# Mutating a nanobody against a PqqD family chaperone

The surface this binder covers is a mostly helical patch with a short loop running through it, where hydrophobic side chains sit alongside polar and charged ones. It belongs to a PqqD family peptide modification chaperone from an Actinomycetes bacterium, and the binder is a 113-residue nanobody. All structures and effects described here come from a prediction model, not from measurement.

Target sequence: MMPFADEVVRSGFVPIPGASVVAAYLDDEAVLYDTSSRHSALLNRTSMVIWSGCDGRATVSEICARVARLFSLPSTAVEADVEAAIRRFGESGFLHGVDPAPEMVPPDS

Starting nanobody: DVQLVESGGGLVQPGGSLRLSCAASESISRFYFMAWYRQGPGEQRELVAVIFNSGSLWYADSVKGRFTISRDNAKNMVYLLMSNLRPEDTAVYYCNRDNEAPWGQGTQVTVSS

Here is the predicted structure of the unmutated complex.
């Protein structure tokens, strides 16, 4: 039952915000916090843009395409950065389904 | 607005080296990326090298192995070390953040035999 963090985050994975996670926005930054765990993180402008794509609807590939278009960069230039950011969101507990996240019907739901 | 000032350009022989510098008026750690662009005579501006806030790097194929982008966040500086320069590297080089205005004045690099 090991999580598929690398493959899951890179393929058609759809990042879903944790139900207890809220964001507060300050100009070009945001603070995420999980009201149940009381964990928080400061997001710079880039992380905020990536986080906004983590809406439970867009795939990682689609998020990369949005970031590439927004900043007029090649998609290949942003892939590693976007995937790392999403992985870090999951590792910090802000995403549902990154770890232990199979997409269809997880055993415990 | 963020002001960006490029420097370090000049005339150099083919095979030579130059280091370009870019001074930013604000903390560069707040931007998604810093990048170098260039525009040759009669050409469109093209992306040359990118350094992301994370430290990830990207280079255009035409400069891979010859150019190195780096930064010093404490000094708000971005650098482009150009090695093994070729005549086709002749251009005005611009530093930019996040592909947003305003652009600096650029610094001229001329590679001539």
């Amino acid at each position: 039952m090991m999580p598929f963090a690398d493959e899951v985050v890179r393929s058609g994975f759809v990042p879903i915000p944790g139900a207890s996670v809220v964001a507060a926005y300050l100009d070009d930054e945001a603070v995420l916090y999980d009201t149940s765990s009381r964990h928080s993180a400061l997001l710079n402008r880039t992380s905020m843009v990536i986080w906004s794509g983590c809406d439970g609807r867009a795939t990682v590939s689609e998020i990369c395409a949005r970031v590439a278009r927004l900043f007029s960069l090649p998609s290949t230039a942003v892939e590693a950065d976007v995937e790392a950011a999403i992985r870090r969101f999951g590792e910090s507990g802000f995403l549902h389904g990154v770890d232990p996240a199979p997409e269809m019907v997880p055993p415990d739901s | 607005d963020v002001q960006l000032v490029e420097s370090g350009g000049g005339l150099v022989q083919p095979g030579g080296s130059l280091r370009l510098s870019c001074a930013a008026s604000e903390s560069i750690s707040r931007f998604y990326f810093m990048a170098w662009y260039r525009q040759g005579p009669g050409e469109q501006r093209e992306l040359v090298a990118v350094i992301f806030n994370s430290g990830s790097l990207w280079y255009a194929d035409s400069v891979k192995g010859r150019f190195t982008i780096s930064r010093d966040n404490a000094k708000n500086m971005v650098y482009l070390l150009m090695s093994n320069l070729r005549p086709e590297d002749t251009a005005v080089y611009y530093c930019n953040r996040d592909n947003e205005a305003p652009w600096g004045q650029g610094t001229q690099v001329t590679v001539s035999s």

Numbering runs sequentially along each chain, with no antibody scheme. Every mutation is in the nanobody, and each mutant is built on and compared with the baseline, the best design so far.

At the start, the nanobody's CDR1 lays Tyr32 and Phe33 against the target around Phe71. CDR2 faces the helix carrying the target's Asp81, while CDR3 reaches the target's Arg45 and Ser72.

## N99P + E100K

In CDR3, Asn99 hydrogen-bonds to the target's Ser72, and Glu100 forms a salt bridge with the target's Arg45.

From what the model says, N99P + E100K likely enhances binding, and it becomes the baseline. Pro99 rests against Ser72, which Lys100 only grazes. Elsewhere, the binder's Ser56 gains a hydrogen bond to the target's Asp81, and its Trp58 leaves the target's Pro74. Proline may stiffen CDR3 in a useful shape, but the two mutations cannot be separated. The Glu100 salt bridge appears dispensable.

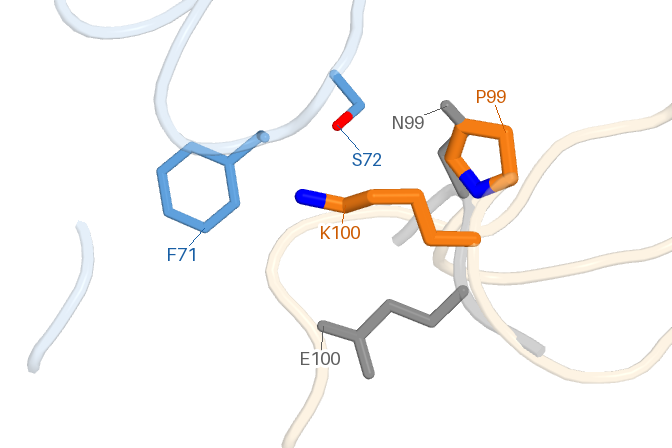
N99P + E100K near the target's Phe71 and Ser72, with the old binder laid onto the new pose, old side chains gray, new ones orange and target residues blue. Here and below, any dashes link polar atoms that lie close in one sampled model; some don't hold up in repeat predictions, and the text doesn't count them.

## N53S + S54R + S56T

In CDR2, Asn53 hydrogen-bonds to the target's Thr46. Ser54 and Ser56 both hydrogen-bond to the target's Asp81.

The computed verdict is beneficial, so these mutations join N99P + E100K in the baseline. Ser53 has no lasting contact, but Arg54 forms a salt bridge with Asp81 and lies along it and the target's Ala85. Thr56 keeps its hydrogen bond and also meets the target's Ala80. The trio plausibly gains by pairing the acid with a positive charge while covering the small alanines nearby.

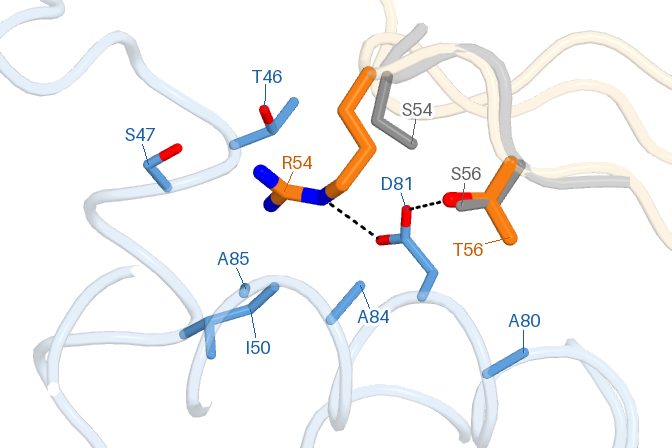
S54R and S56T beside the target's Ala80, Asp81 and Ala85.

## F31Y + T56D + D98G

Phe31 in CDR1 has no steady partner, and Asp98 in CDR3 now only brushes the target's Ser72. Thr56 sits against the target's Ala80 and bonds to Asp81.

Predicted binding deteriorates sharply, and the baseline stays. The model cannot place this mutant reliably, so explanations rest on the baseline's contacts. Asp56 would put one negative charge beside another, though a more flexible CDR3 with Gly98 could also contribute.

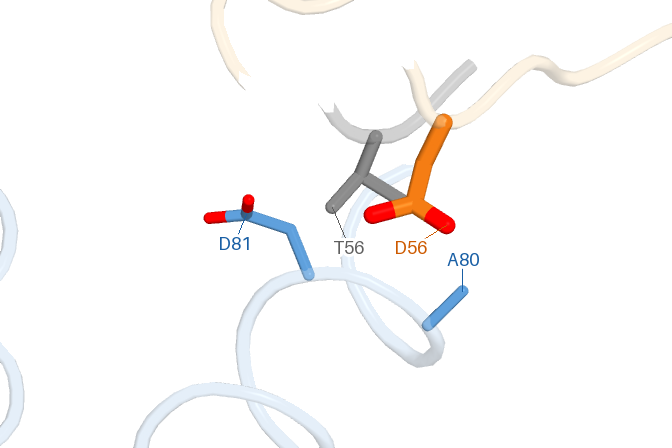
T56D near the target's Ala80 and Asp81.

## Y32T + F52N + D98S

Tyr32 nestles against the target's Thr46, Val67 and Phe71 and hydrogen-bonds to Asp81. Phe52, in CDR2, covers the target's Leu73, Ala77, Val78 and Asp81. Asp98 is peripheral.

The prediction suggests much poorer binding, with no trustworthy pose. Small polar side chains replace both rings, probably leaving the target's hydrophobic surface poorly covered.

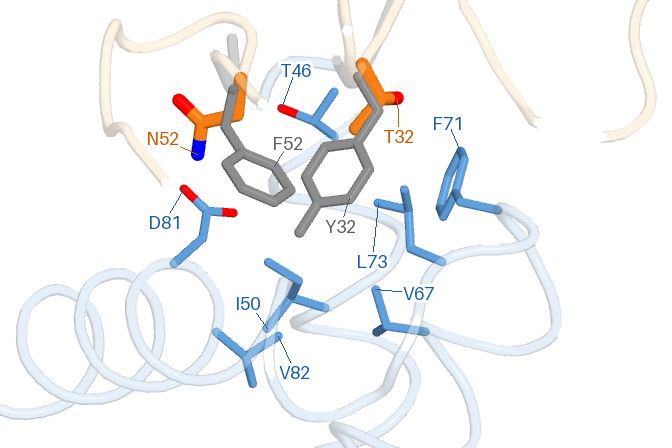
Y32T and F52N near the target's Val67, Phe71, Leu73 and Asp81, with the mutant laid onto the earlier design's pose.

## F33Y + F52L + S53D

Phe33 leans on the target's Phe71 and Leu73, Phe52 shares that leucine, and Ser53 has no regular contact.

The predicted outcome is a large loss of affinity, and the pose is uncertain. Tyr33 adds a hydroxyl at a greasy contact, Leu52 gives up a flat ring, and Asp53 brings negative charge to the loop facing the target's Asp81. Any of these could be responsible.

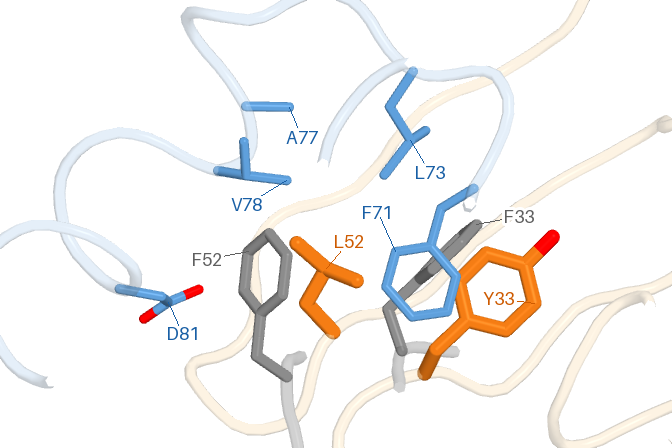
F52L and F33Y by the target's Phe71, Leu73, Ala77 and Val78.

## Y32W + F52H + P99L

Tyr32 and Phe52 lie against the target's hydrophobic side chains and Asp81, while Pro99 touches the target's Ser72.

Carrying these mutations, the nanobody is expected to bind far more weakly than the baseline, and no convincing complex emerges. Aromatic character alone may not suffice, since tryptophan is bulkier and histidine more polar than what they replace. Leu99 also releases the proline's backbone constraint.

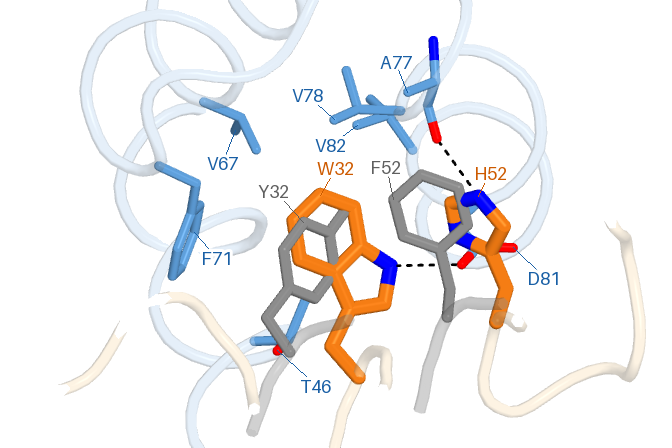
Y32W and F52H near the target's Val67, Phe71, Val78 and Asp81.

## Y32M + R54K

Both original residues engage the target's Asp81, Tyr32 through a hydrogen bond and Arg54 through a salt bridge.

According to the model, Y32M + R54K likely diminishes binding greatly, leaving no dependable pose. Methionine is hydrophobic but lacks the ring and hydroxyl. Lysine keeps the charge but loses arginine's flat head, which pairs well with a carboxylate.

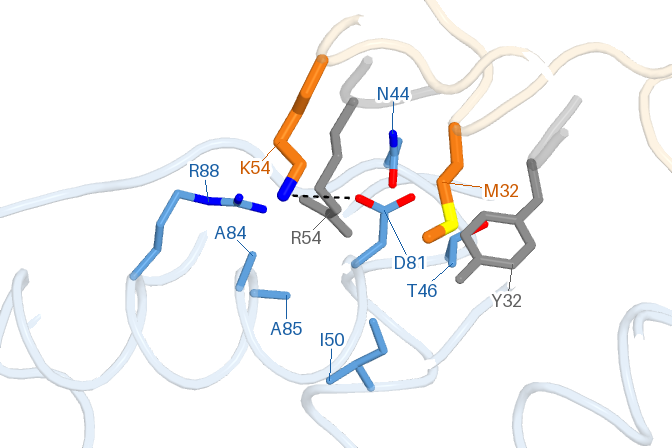
Y32M and R54K near the target's Thr46, Asp81 and Ala85.

## R54S + T56N + K100N

Arg54 and Thr56 hold the target's Asp81 and cover Ala85 and Ala80. In the current baseline, Lys100 hydrogen-bonds to the target's Ser72.

The model judges this mutant strongly detrimental. Ser54 and Asn56 still hydrogen-bond to Asp81, and Asn100 to Ser72. The salt bridge and alanine contacts are gone, however, which suggests that hydrogen bonds alone do not replace them.

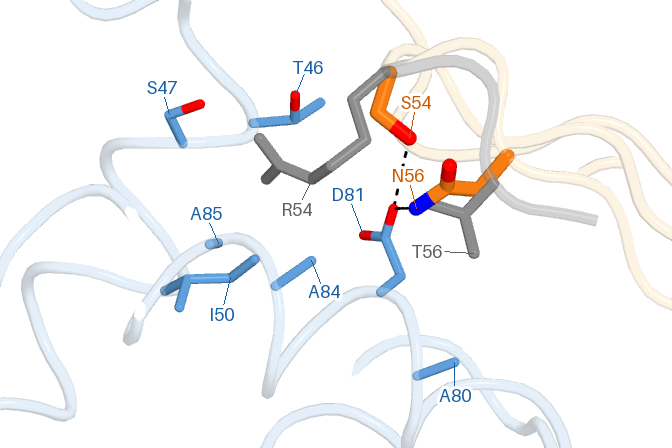
R54S and T56N beside the target's Ala80, Asp81 and Ala85.

## S53N + R54S + T56N

Ser53 has no settled partner, while Arg54 and Thr56 both grip the target's Asp81.

Modelled binding deteriorates. Asn53 just skims the target's Asn44, and Ser54 and Asn56 again offer Asp81 only hydrogen bonds. The drop is smaller than the previous mutant's, so keeping Lys100 or restoring Asn53 may soften it, though the contacts do not show how.

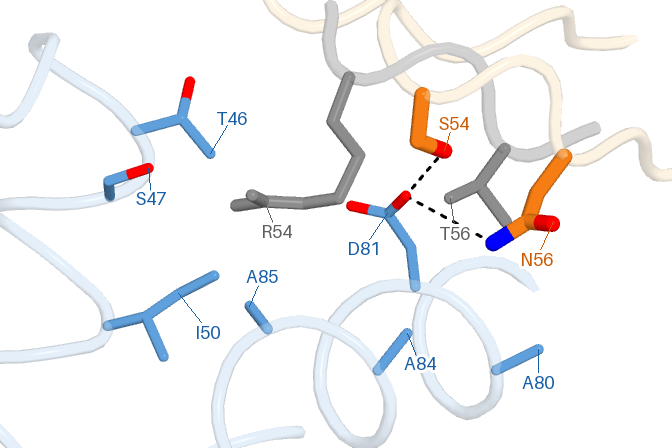
R54S and T56N with the target's Thr46, Ala80, Asp81 and Ala85.

## F31S + F52R

Phe31 makes no consistent contact, whereas Phe52 spans the target's Leu73, Ala77, Val78 and Asp81.

The calculation points to much poorer binding and gives no reliable placement. Despite the nearby acid, position 52 faces mostly nonpolar surface, where burying an arginine is probably costly. Losing Phe31 might also disturb CDR1.

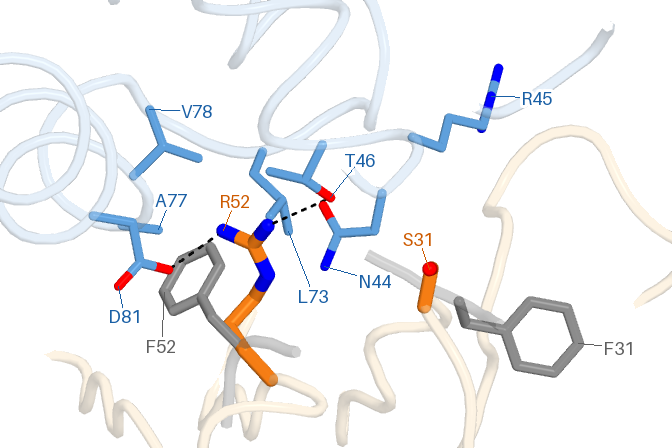
F52R and F31S with the target's Thr46, Leu73, Val78 and Asp81.

## R54K + P99A

Arg54 pairs with the target's Asp81, and Pro99 sits against the target's Ser72.

The forecast is a steep loss of affinity, with the pose unresolved. Both changes look mild, and the aromatic residues are untouched. Arginine's shape, proline's rigidity or both may therefore matter.

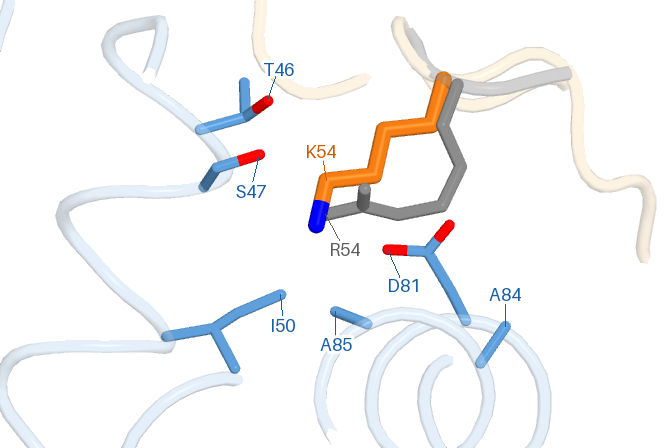
R54K near the target's Asp81 and Ala85, with the mutant laid onto the earlier design's pose.

## F31P + D98I

Phe31 has no stable contact with the target, and Asp98 makes only glancing contact with the target's Ser72.

With F31P + D98I, the nanobody is predicted to be a far weaker binder than the baseline, and it finds no credible pose. Lost contacts do not explain this. Proline or a branched hydrophobic residue may reshape the loops that present the neighboring contact residues.

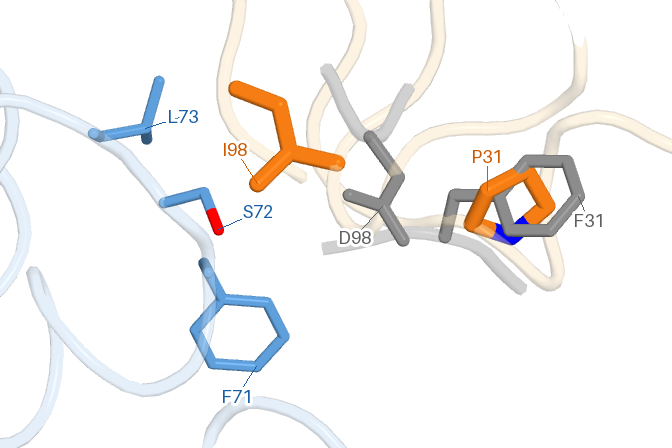
D98I and F31P with the target's Phe71, Ser72 and Leu73, the mutant laid onto the earlier design's pose.

## R54S + T56S

Arg54 and Thr56 bind the target's Asp81 and touch Ala85 and Ala80, respectively. This mutant restores their original serines and keeps Ser53.

From what the model says, the pair likely diminishes binding. Both serines hydrogen-bond to Asp81, but the salt bridge and alanine contacts disappear. This supports Arg54 and Thr56 as a useful pair, without dividing the credit between them.

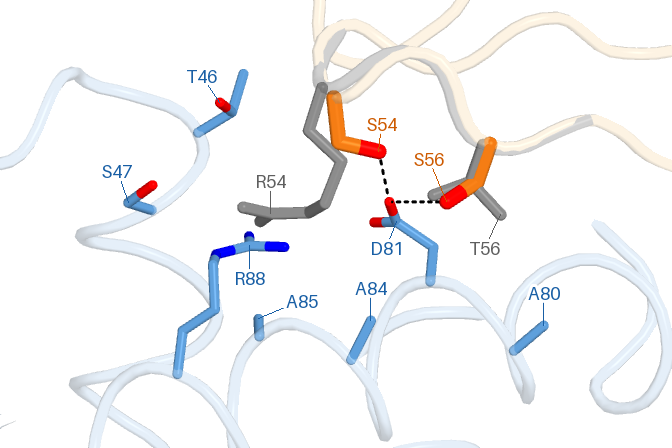
R54S and T56S beside the target's Ala80, Asp81 and Ala85.

## Y32W + F52R + D98R

Tyr32 touches the target's Val67 and Phe71, Phe52 covers the target's Leu73 and Val78, and Asp98 lies at the edge by the target's Ser72.

The computed verdict is severely detrimental, with no clear binding pose. Extra bulk at 32 and charge at 52 probably disrupt the hydrophobic fit, and Arg98 reverses a charge in CDR3.

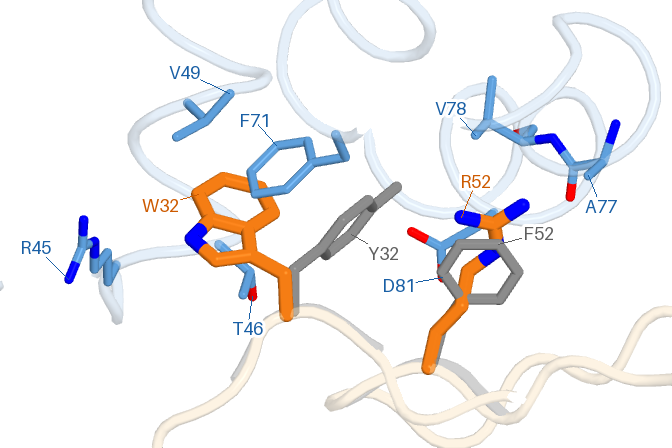
Y32W and F52R near the target's Phe71, Val78 and Asp81, with the mutant laid onto the earlier design's pose.

## Y32G + F52L

Between them, Tyr32 and Phe52 cover much of the target's hydrophobic patch, and both reach its Asp81.

Predicted binding falls steeply, and the model settles on no firm complex. Glycine removes the side chain at 32 entirely, likely leaving a gap that a smaller leucine at 52 cannot fill.

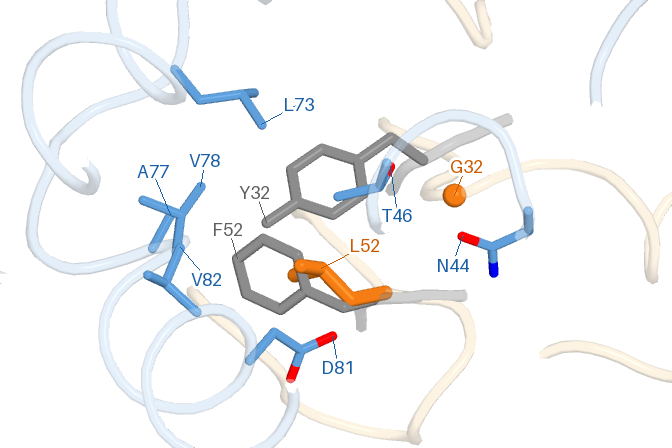
Y32G and F52L near the target's Thr46, Leu73, Val78 and Asp81.

## F52Y + P99S + K100R

Phe52 lies against the target's Leu73, Ala77, Val78 and Asp81. Pro99 and Lys100 both meet the target's Ser72.

The prediction indicates much poorer binding and an uncertain pose. Position 52 may have no room for an added hydroxyl, but the CDR3 changes, especially losing proline, could equally account for the result.

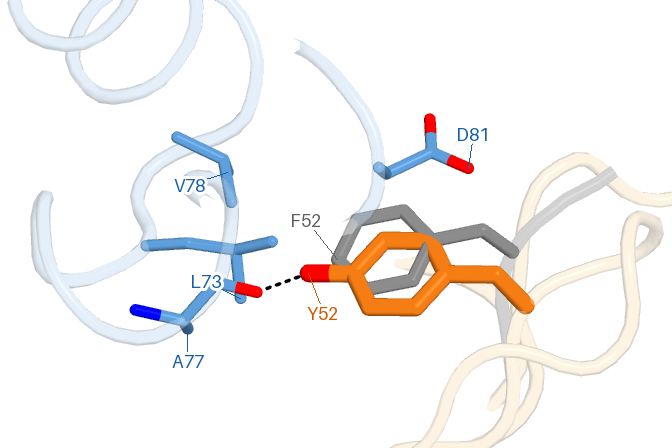
F52Y by the target's Leu73, Ala77, Val78 and Asp81.

## Y32F + R54S

The hydroxyl of Tyr32 hydrogen-bonds to the target's Asp81, which also forms the salt bridge with Arg54.

The predicted outcome is a large loss of affinity. Phe32 keeps the ring's contacts but loses the hydrogen bond, and Ser54 trades the salt bridge for a hydrogen bond. The pose shifts: Thr56 loses its snug fit against the target's Ala80 and Asp81, while Trp58 reaches the target's Pro74 and Pro99 its Phe71. Some other mutants carrying R54S lose less, hinting that the tyrosine hydroxyl helps anchor the binder.

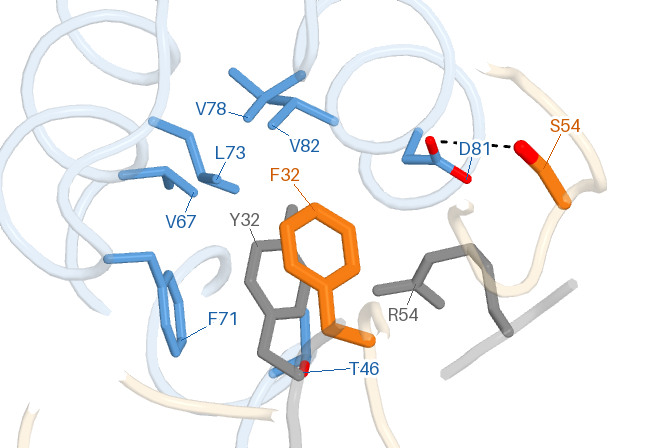
Y32F and R54S near the target's Val67, Phe71 and Asp81.

## F33V + R54Q + W58I

Phe33 contacts the target's Phe71 and Leu73, Arg54 pairs with its Asp81, and Trp58 in CDR2 rests on its Ala77.

This mutant is expected to bind far more weakly than the baseline, and its placement is unreliable. Two large rings shrink and glutamine removes the charge, so both hydrophobic coverage and attraction to Asp81 probably suffer.

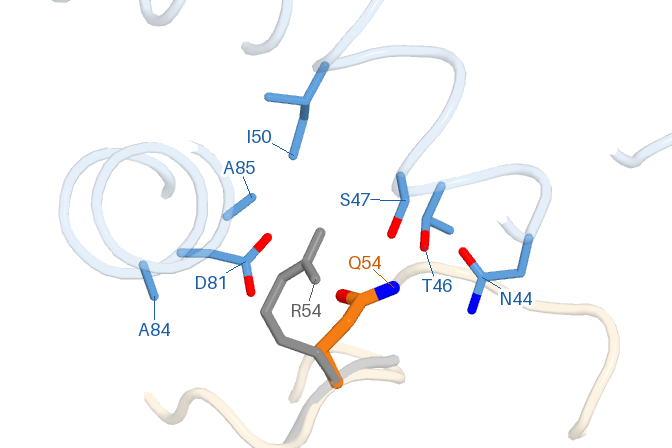
R54Q near the target's Asp81 and Ala85, with the mutant laid onto the earlier design's pose.

## F31Y + Y32P + R54K

Phe31 has no fixed partner. Tyr32 sits against the target's Thr46, Val67 and Phe71 and, like Arg54, binds the target's Asp81.

The model indicates that these mutations likely diminish binding greatly, and it offers no believable pose. Proline removes the ring and hydroxyl and may bend CDR1, while lysine may again be a poor stand-in for arginine.

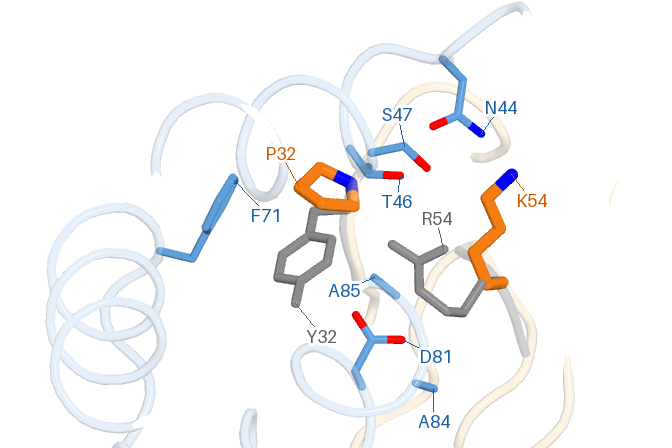
Y32P and R54K near the target's Thr46, Phe71 and Asp81, with the mutant laid onto the earlier design's pose.

## The final design and what the target asks for

The best design carries N53S + S54R + S56T + N99P + E100K. It is predicted to bind far better than the starting nanobody, although its modelled interface is only moderately confident.

Final nanobody: DVQLVESGGGLVQPGGSLRLSCAASESISRFYFMAWYRQGPGEQRELVAVIFSRGTLWYADSVKGRFTISRDNAKNMVYLLMSNLRPEDTAVYYCNRDPKAPWGQGTQVTVSS

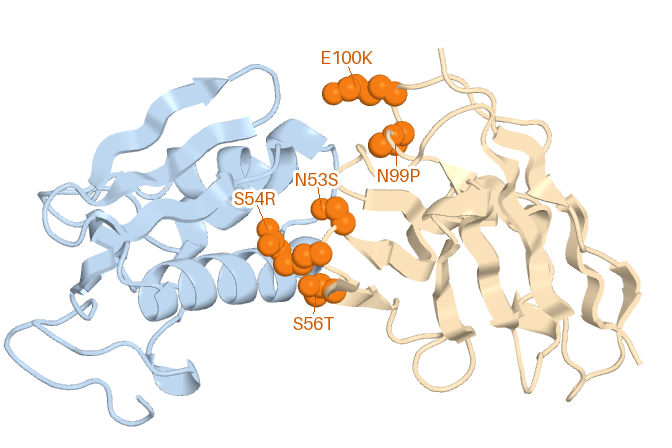
The whole final complex, with the target pale blue, the binder pale orange and side chains that differ from the start as orange spheres.

The predictions favor aromatic coverage of the target's hydrophobic patch. The binder's Tyr32 meets the target's Val67 and Phe71, Phe33 meets Phe71 and Leu73, and Phe52 meets Leu73, Ala77 and Val78. The binder's Trp58 and framework Leu47 extend that coverage to the target's Ala77 and Pro74.

They also favor surrounding the target's Asp81 with a tyrosine hydroxyl at binder position 32, an arginine at 54 and a threonine at 56, the last two also covering nearby alanines. In CDR3, the preferred combination is Pro99 and Lys100 beside the target's Ser72.

The changes to avoid, by these predictions, are replacing the rings at 32, 33 and 52, bringing acids near the target's Asp81, swapping Arg54 even for lysine, and giving up Pro99. Positions 31 and 98 should not be assumed free just because they make little contact. Every mutant combines several mutations, so these preferences are inferred from patterns rather than isolated one by one.